Client: The target is a plasmid-related protein from Salinisphaeraceae: MRTEEILVERYGAYLTLEQLADMLHREPQSLRTSLNQETNALAPLARLRRKIGRRMYFRAADVAAFMEGEHA

The starting antibody Fv, numbered sequentially along each chain, is: VH: QVQLVQSGAEVKKPGSSVKVSCRASGGNFRYSNVSWVRQAPGQGLEWMGGILVVPDTTHYAQKFQGRVTITADASTSTAYMELSSLRSEDTAVYYCARDADDDDDDDVSDIDYLAYWGQGTLVTVSS VL: AIRMTQSPSSVSASVGDRVTITCRASQSVSSYLAWYQQKPGKAPKLLIYSASTLQSGVPSRFSGSGSGTDFTLTISSLQPEDFATYYCQQTFYKPGTFGPGTKVDIK

Predicted starting complex, target first:
């Protein structure tokens, strides 16, 4: 099963910050801090955040692509 | 503020389909998450599925995958749930419910708390 | 899907009693836990969200606590209008599953 399919099955097509932190095995506040640190390996995820109405999300497809690129 | 009004009770034969509507007033329907929850007589609450109206994203409980279709029409502020291949055990009250409107915090993940509920729609499946 | 259990399945209590209901998830759901009250013939009503935050308009005798897998709803002094069935729901994982309910009856 591909990464995107796993994420969609577990969290849905869009993830919140706390769900992303769960996927990465990190505490939500720690992840938020890492996303704001330019030198952190996870900082590029910050550009994948999307605003839909008043809510902030990460698309499962974008997260999966980031994770696969980082792995490769 | 937010009110959800559902279509009326239905009596259906096994093998048929039912489509229940849920019209919202008040609040911002476009950016809402509408869930469908059913309750068989004397039983607990069972989440069936939901739709994030924008960006038109659905998720269904595995038990109902293939039989349920949830849609929304932002222009009429109405969500729909259609359940096909009805069986007697599908006899239940079907509720629509949605999240609170007023969360403008950045990453707070409260979209799945069901703050507003419709009045329920009894669907009876009998031969 | 996440399994949710509730204890007790029912309780008989008198007006003025302190009532405690527990909810357990099969794996951590962080603080993504809601409590609902349902009276016969009525739709459920949200009481508590995010494990411990009281929904607007809900009396302060209701409180929630817990995180991870173990959660508690407490009614500090039971009132006649509190005889109902109470459900927990986790909302961290899809599908957002409900507990089986706890019926609070008059003694």
């Amino acid at each position: 099963m591909r990464t995107e399919e796993i994420l969609v099955e577990r969290y849905g097509a869009y993830l919140t910050l706390e769900q992303l932190a769960d996927m990465l095995h990190r505490e939500p506040q720690s992840l938020r801090t890492s996303l704001n640190q330019e030198t952190n390996a996870l900082a590029p995820l910050a550009r994948l955040r999307r605003k839909i109405g008043r809510r902030m999300y990460f698309r499962a497809a974008d997260v999966a692509a980031f994770m696969e690129g980082e792995h490769a | 503020q937010v009110q959800l009004v559902q279509s009326g009770a239905e009596v259906k034969k096994p093998g048929s389909s039912v489509k229940v509507s849920c019209r919202a007033s008040g609040g911002n329907f476009r950016y809402s998450n509408v869930s469908w929850v059913r309750q068989a007589p004397g039983q607990g609450l069972e989440w069936m599925g939901g739709i994030l109206v924008v960006p038109d994203t659905t998720h269904y409980a595995q038990k109902f995958q293939g039989r349920v279709t949830i849609t929304a029409d932002a222009s009429t502020s109405t969500a729909y749930m259609e359940l096909s291949s009805l069986r007697s055990e599908d006899t239940a009250v079907y509720y629509c419910a949605r999240d609170a409107d007023d969360d403008d915090d950045d990453d707070v993940s409260d979209i799945d708390y069901l703050a507003y509920w419709g009045q329920g729609t009894l669907v009876t499946v009998s031969s | 899907a996440i399994r949710m259990t509730q204890s007790p399945s029912s309780v008989s209590a008198s007006v003025g009693d302190r009532v405690t209901i527990t909810c357990r998830a099969s794996q951590s759901v962080s603080s993504y836990l809601a409590w609902y009250q349902q009276k016969p013939g009525k739709a459920p009503k949200l009481l508590i969200y995010s494990a411990s935050t009281l929904q607007s308009g809900v009396p302060s005798r209701f409180s929630g606590s817990g995180s991870g897998t173990d959660f508690t709803l407490t009614i500090s002094s039971l009132q006649p209008e509190d005889f109902a069935t109470y459900y927990c729901q986790q909302t961290f994982y899809k599908p957002g599953t409900f507990g089986p309910g706890t019926k609070v009856d008059i003694k």

Consultant: All the structures and binding effects here come from computation, not measurement.

Client: What does heavy-chain D104G do?

Consultant: It is expected to leave affinity about the same. The aspartate, in CDR-H3, rests against target R54, while glycine only grazes it, so that contact seems dispensable. The starting design remains the parent.

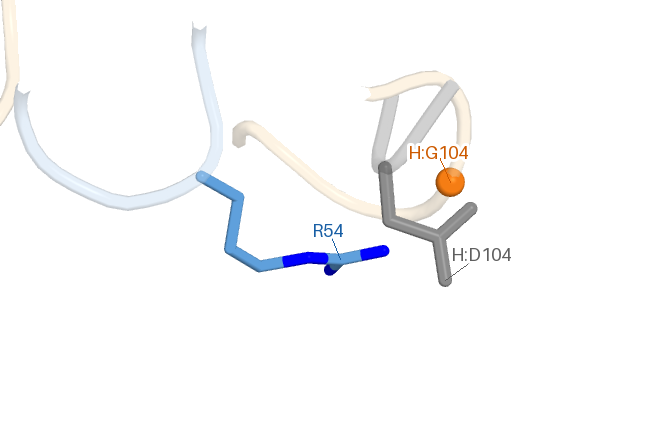
Heavy-chain D104G near target R54, with the old side chain gray, the new one orange and target residues blue. Here and below, any dashes link polar atoms that lie close in one sampled model; only those that persist from model to model count as bonds in the text.

Client: And heavy-chain I111P?

Consultant: This is expected to enhance affinity. Isoleucine lies against target R55 and Y57; proline keeps both and adds T16. Light-chain Y32 also reaches target Q19, although heavy-chain Y31 loses its backbone hydrogen bond to R55. The compact ring may fit more snugly while stiffening CDR-H3. This becomes the parent.

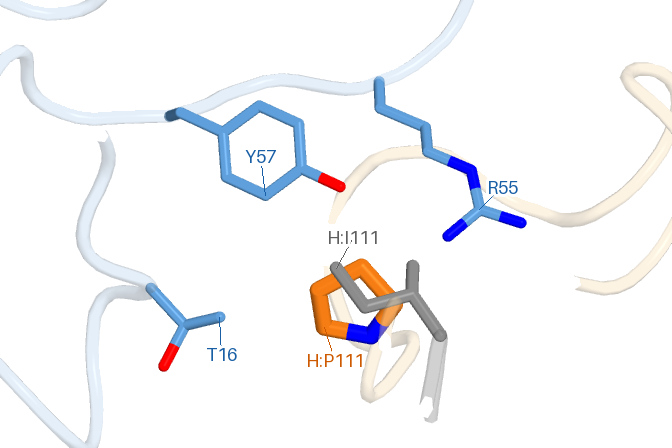
Heavy-chain I111P with target T16, R55 and Y57.

Client: Next is heavy-chain D103N+D107E+P111T with light-chain S30N.

Consultant: A reduction in affinity is expected. Heavy-chain 107 switches its salt bridge from target R49 to R32. T111 hydrogen-bonds to target Y57 but gives up proline's packing against it and T16, while both asparagines stay peripheral. The lost packing may matter, though this step cannot separate the substitutions.

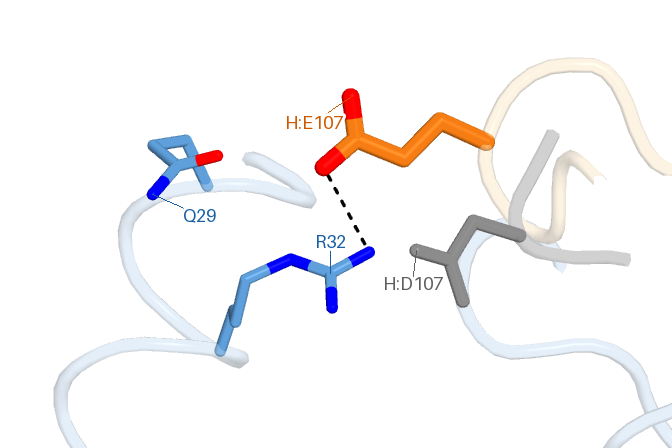
Heavy-chain D107E near target Q29 and R32, with the old binder overlaid on the new pose.

Client: What about heavy-chain D107Y+V108I with light-chain Q27K+Y93K?

Consultant: That is expected to reduce affinity greatly, and no reliable binding arrangement emerges. In the parent, heavy-chain D107 pairs with target R49, and light-chain Y93 lies against target R10 and Y11 and hydrogen-bonds to D22. Replacing either could be costly; the other replaced residues hardly reach the target.

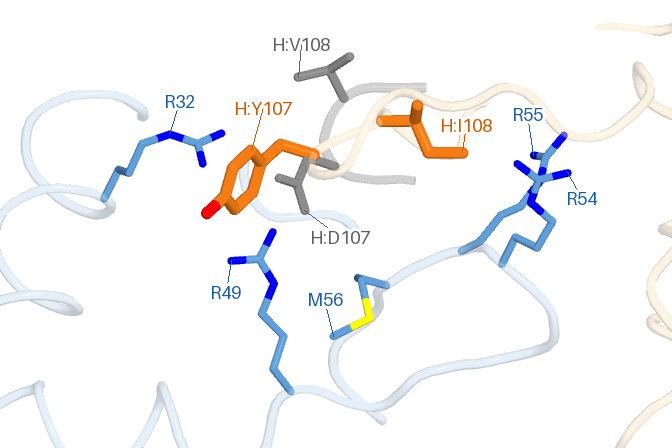
Heavy-chain D107Y+V108I overlaid on the parent's pose, near target R32, R49 and R54.

Client: Light-chain K94Y by itself?

Consultant: Expected affinity drops sharply, with the binding position left uncertain. This CDR-L3 lysine bonds backbone to backbone with target R10 and sits against Y11 and G12. Tyrosine has the same backbone groups, so perhaps its rigid ring cannot fit where the flexible lysine does.

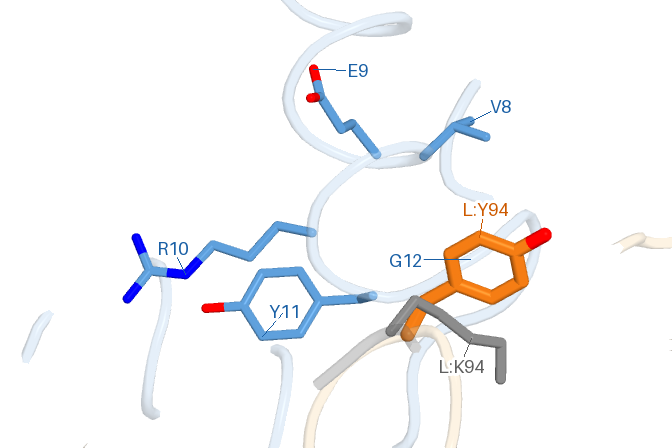
Light-chain K94Y beside target V8 through G12.

Client: How about heavy-chain A100Q+P111A with light-chain Y93S+K94S?

Consultant: Together they are expected to reduce affinity severely, and the complex cannot be placed reliably. Smaller side chains replace those that meet target T16, R55 and Y57 and the R10 to G12 stretch. Glutamine also adds bulk where heavy-chain A100's backbone bonds to target R55. Any of these could contribute.

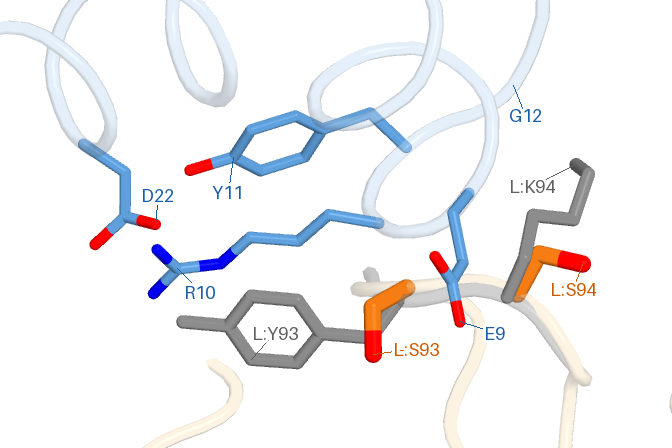
Light-chain Y93S+K94S overlaid on the parent's pose, with target R10, Y11 and D22.

Client: What comes of heavy-chain D106S?

Consultant: Little change in affinity is expected. Aspartate only brushes target M56, and serine is similarly loose beside R54, R55 and M56. The parent is unchanged.

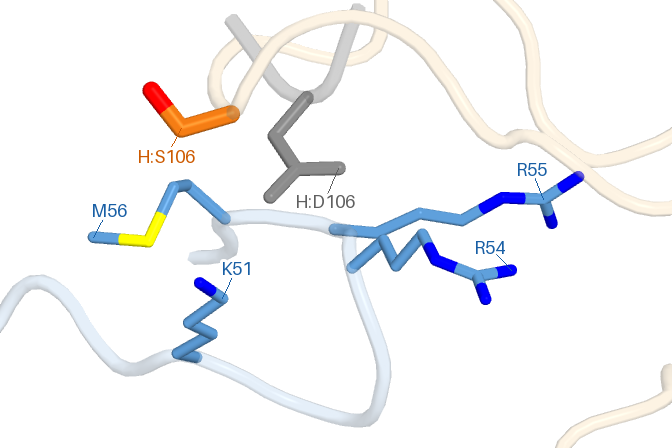
Heavy-chain D106S near target R54, R55 and M56.

Client: And heavy-chain D99S?

Consultant: It is expected to enhance affinity and becomes the parent. The contacts don't explain this: the CDR-H3 aspartate forms a salt bridge with target R55, whereas serine makes no lasting contact. Removing a charge might relieve repulsion within this very acidic loop.

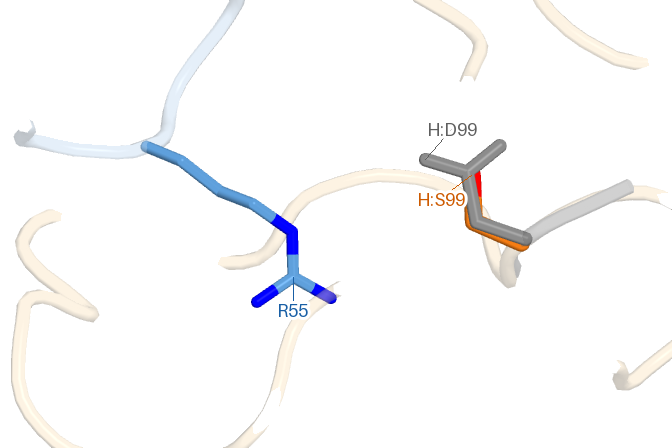
Heavy-chain D99S with target R55.

Client: Now heavy-chain P55S+S109L with light-chain Y32W+F92W.

Consultant: A large loss of affinity is expected, with no dependable model of the complex. In the parent, heavy-chain P55 rests on target Y14 and I52, while light-chain Y32 and F92 together cover target T16, E18, Q19 and D22. Tryptophans may crowd that surface, and serine offers less nonpolar contact than proline, but neither effect is isolated.

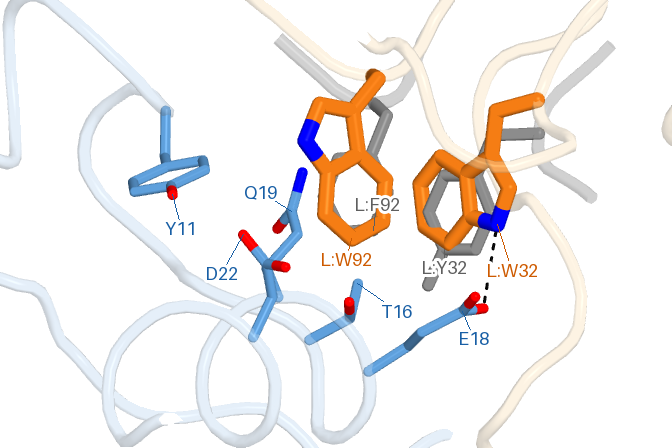
Light-chain Y32W+F92W with target T16, E18, Q19 and D22.

Client: What of heavy-chain T58P+D106S+D112Y with light-chain G96K?

Consultant: The combination is expected to enhance affinity and is the new parent. Heavy-chain Y112 hydrogen-bonds to the backbone of target Y14, which the shorter aspartate does not reach. Light-chain K96 skims target Y11 and Q19; heavy-chain P58 and S106 make no persistent contact. Light-chain K94 leaves target Y11 for E9 and a hydrogen bond to V8's backbone, while light-chain S30 loses its bond to target E18. The new bonds plausibly help, but no single substitution can take the credit.

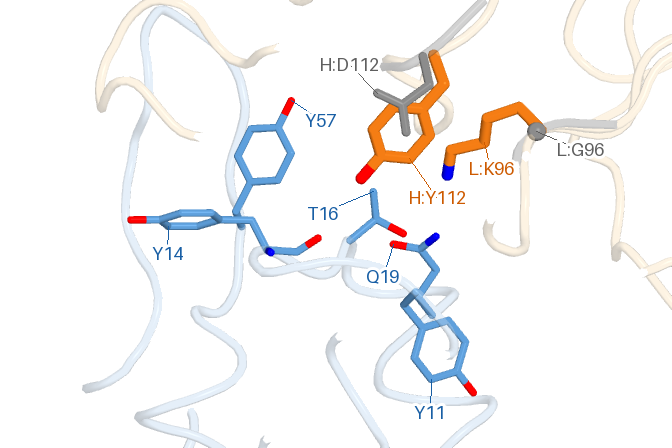
Heavy-chain D112Y and light-chain G96K with target Y11, Y14 and Q19.

Client: Then heavy-chain Y31F+D110F with light-chain Y32F+Y93W?

Consultant: These are expected to reduce affinity markedly. The heavy-chain replacements keep similar contacts, but light-chain F32 and W93 lose the tyrosines' hydrogen bonds to target T16 and D22. Heavy-chain Y112's bond to target Y14 goes too. This suggests the hydroxyls matter as well as the rings.

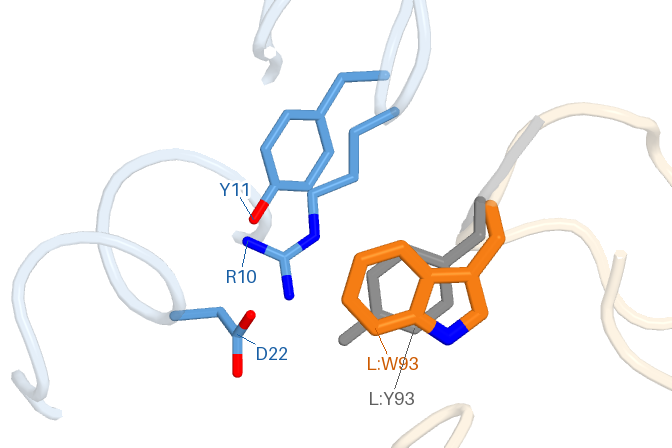
Light-chain Y93W with target R10, Y11 and D22.

Client: What happens with light-chain Y32G?

Consultant: Affinity is expected to fall. Glycine removes both the hydrogen bond to target T16 and the ring lying over T16 and E18. Heavy-chain Y112 again loses its bond to target Y14, so this CDR-L1 tyrosine may also steady neighboring contacts.

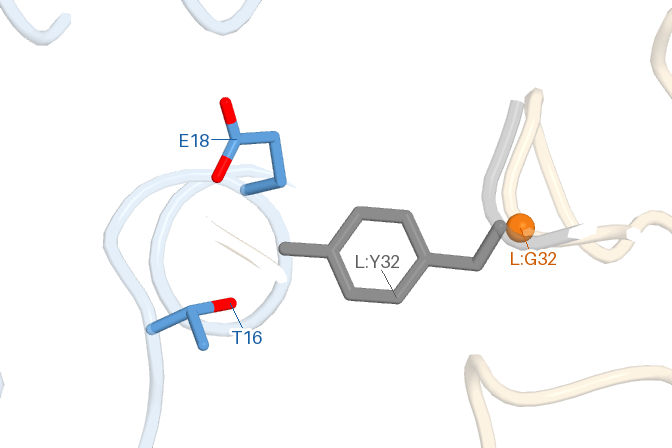
Light-chain Y32G with target T16 and E18.

Client: And light-chain S30E?

Consultant: It is expected to reduce affinity greatly. Serine sits just within reach of target E18, while glutamate brings a negative charge close to D22. Repulsion from this acidic helix is the likely cause.

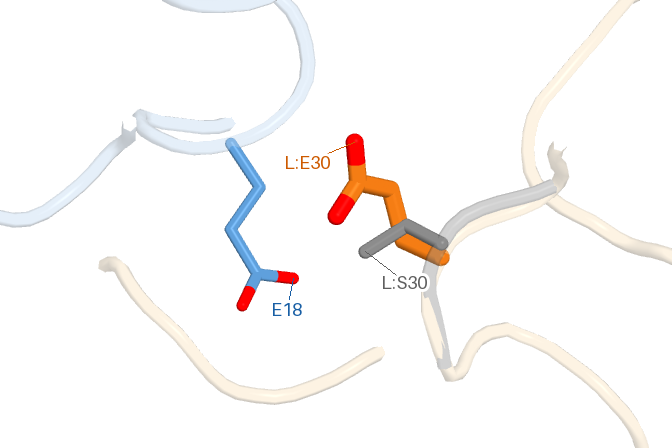
Light-chain S30E near target E18.

Client: How does heavy-chain V54L+T57F with light-chain Y32H+Y93R fare?

Consultant: Expected affinity is much lower. Light-chain R93 forms a salt bridge with target D22 but also approaches the positive R10, and H32 hydrogen-bonds to target E18 instead of T16. Heavy-chain F57 meets target A13 rather than Y14, L54 stays marginal, and Y112 loses its bond. The new polar contacts apparently fail to offset the combined disruption.

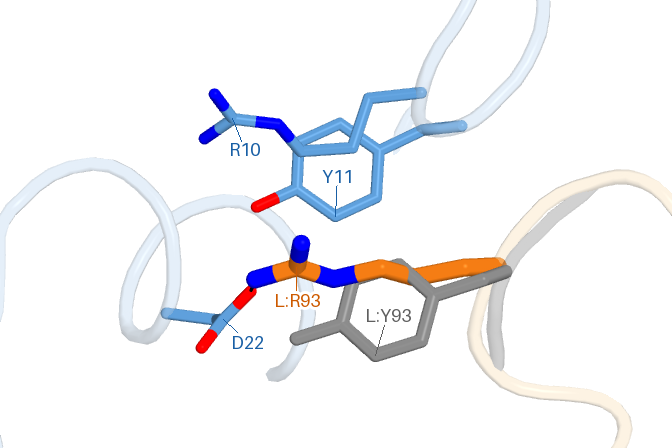
Light-chain Y93R with target R10, Y11 and D22.

Client: Heavy-chain Y31K+V54I+S109D+P111G?

Consultant: This is expected to reduce affinity steeply. The binder shifts, and none of the new residues holds a contact. Gone are heavy-chain Y31's packing against target I52 and G53, P111's against T16, R55 and Y57, and the bonds from heavy-chain A100 and Y112. Losing both rings may unseat the heavy chain, though the other substitutions could contribute.

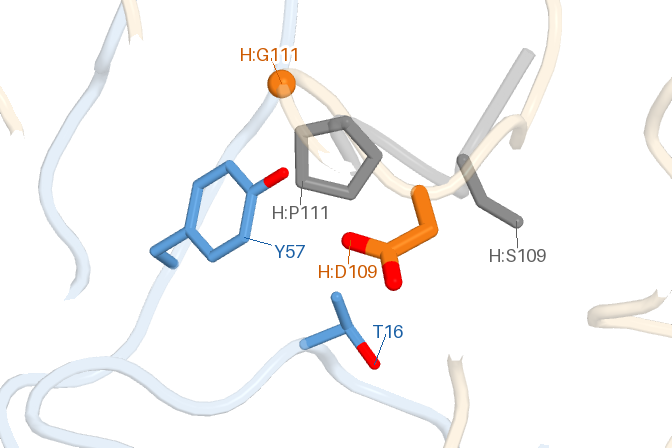
Heavy-chain S109D+P111G near target T16 and Y57, with the old binder overlaid on the new pose.

Client: What about heavy-chain D104L?

Consultant: No appreciable change in affinity is expected. Leucine, like the parent's aspartate, only grazes target R54. Light-chain S30 regains its bond to target E18, without evident benefit.

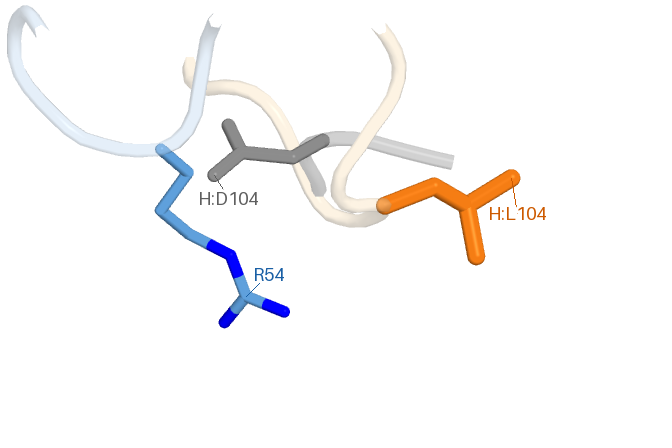
Heavy-chain D104L near target R54, with the old binder overlaid on the new pose.

Client: And heavy-chain D104N?

Consultant: Expected affinity again holds about level. Asparagine stays loosely beside target R54; light-chain S30 bonds to target E18, while heavy-chain A100 loses its bond to target R55. With glycine and leucine also tolerated, this position seems to contribute little.

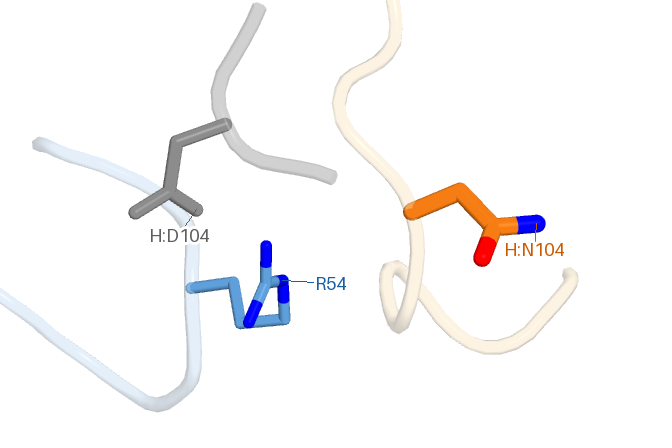
Heavy-chain D104N near target R54, with the old binder overlaid on the new pose.

Client: What does light-chain Y93G do?

Consultant: It is expected to reduce affinity. Tyrosine spans target R10, Y11 and D22 and hydrogen-bonds to D22, whereas glycine retains only a faint contact with R10. Light-chain S30's restored bond to target E18 apparently cannot compensate.

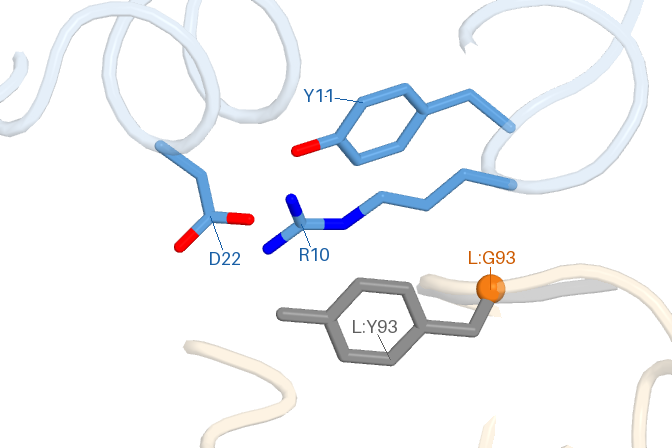
Light-chain Y93G with target R10, Y11 and D22.

Client: Which design is best overall?

Consultant: The one carrying heavy-chain T58P+D99S+D106S+I111P+D112Y and light-chain G96K. Its interface is confidently modelled, and its expected affinity is far above the starting design's: VH: QVQLVQSGAEVKKPGSSVKVSCRASGGNFRYSNVSWVRQAPGQGLEWMGGILVVPDTPHYAQKFQGRVTITADASTSTAYMELSSLRSEDTAVYYCARSADDDDDSDVSDPYYLAYWGQGTLVTVSS VL: AIRMTQSPSSVSASVGDRVTITCRASQSVSSYLAWYQQKPGKAPKLLIYSASTLQSGVPSRFSGSGSGTDFTLTISSLQPEDFATYYCQQTFYKPKTFGPGTKVDIK

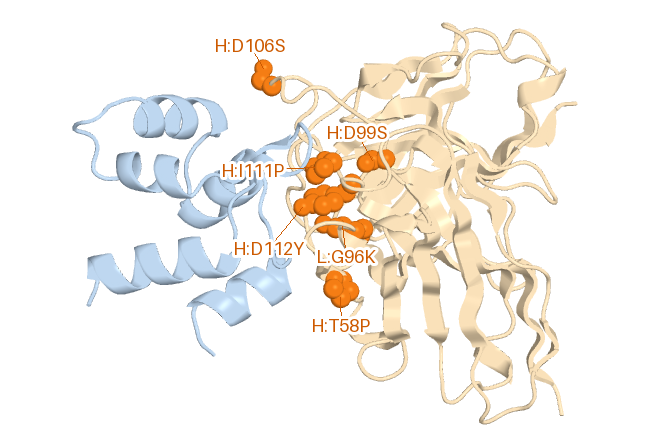
The final complex, with the target pale blue, the binder pale orange and side chains that differ from the start as orange spheres.

Client: So what does this target want from a binder?

Consultant: Against the target's helices, the predictions favor light-chain tyrosines at 32 and 93, supplying rings for packing and hydroxyls for target T16 and D22. Light-chain F92 covers target E18, Q19 and D22, though it is never changed alone. A flexible lysine suits light-chain 94, beside target V8 to R10.

On the heavy chain, they favor a compact proline at 111 against target T16, R55 and Y57, and serine over aspartate at 99. The best model also has heavy-chain Y31 against target I52 and G53, L52, P55 and T57 around target Y14, and Y112 bonding to Y14's backbone. Target R55 is held by heavy-chain A100's backbone and a salt bridge from D102. Heavy-chain 104 and 106 appear tolerant.

The predictions argue against an acidic side chain at light-chain 30, tyrosine at light-chain 94, and stripping the rings from light-chain 32 or 93. They also caution against changing several contact residues at once: every such combination here is expected to reduce affinity.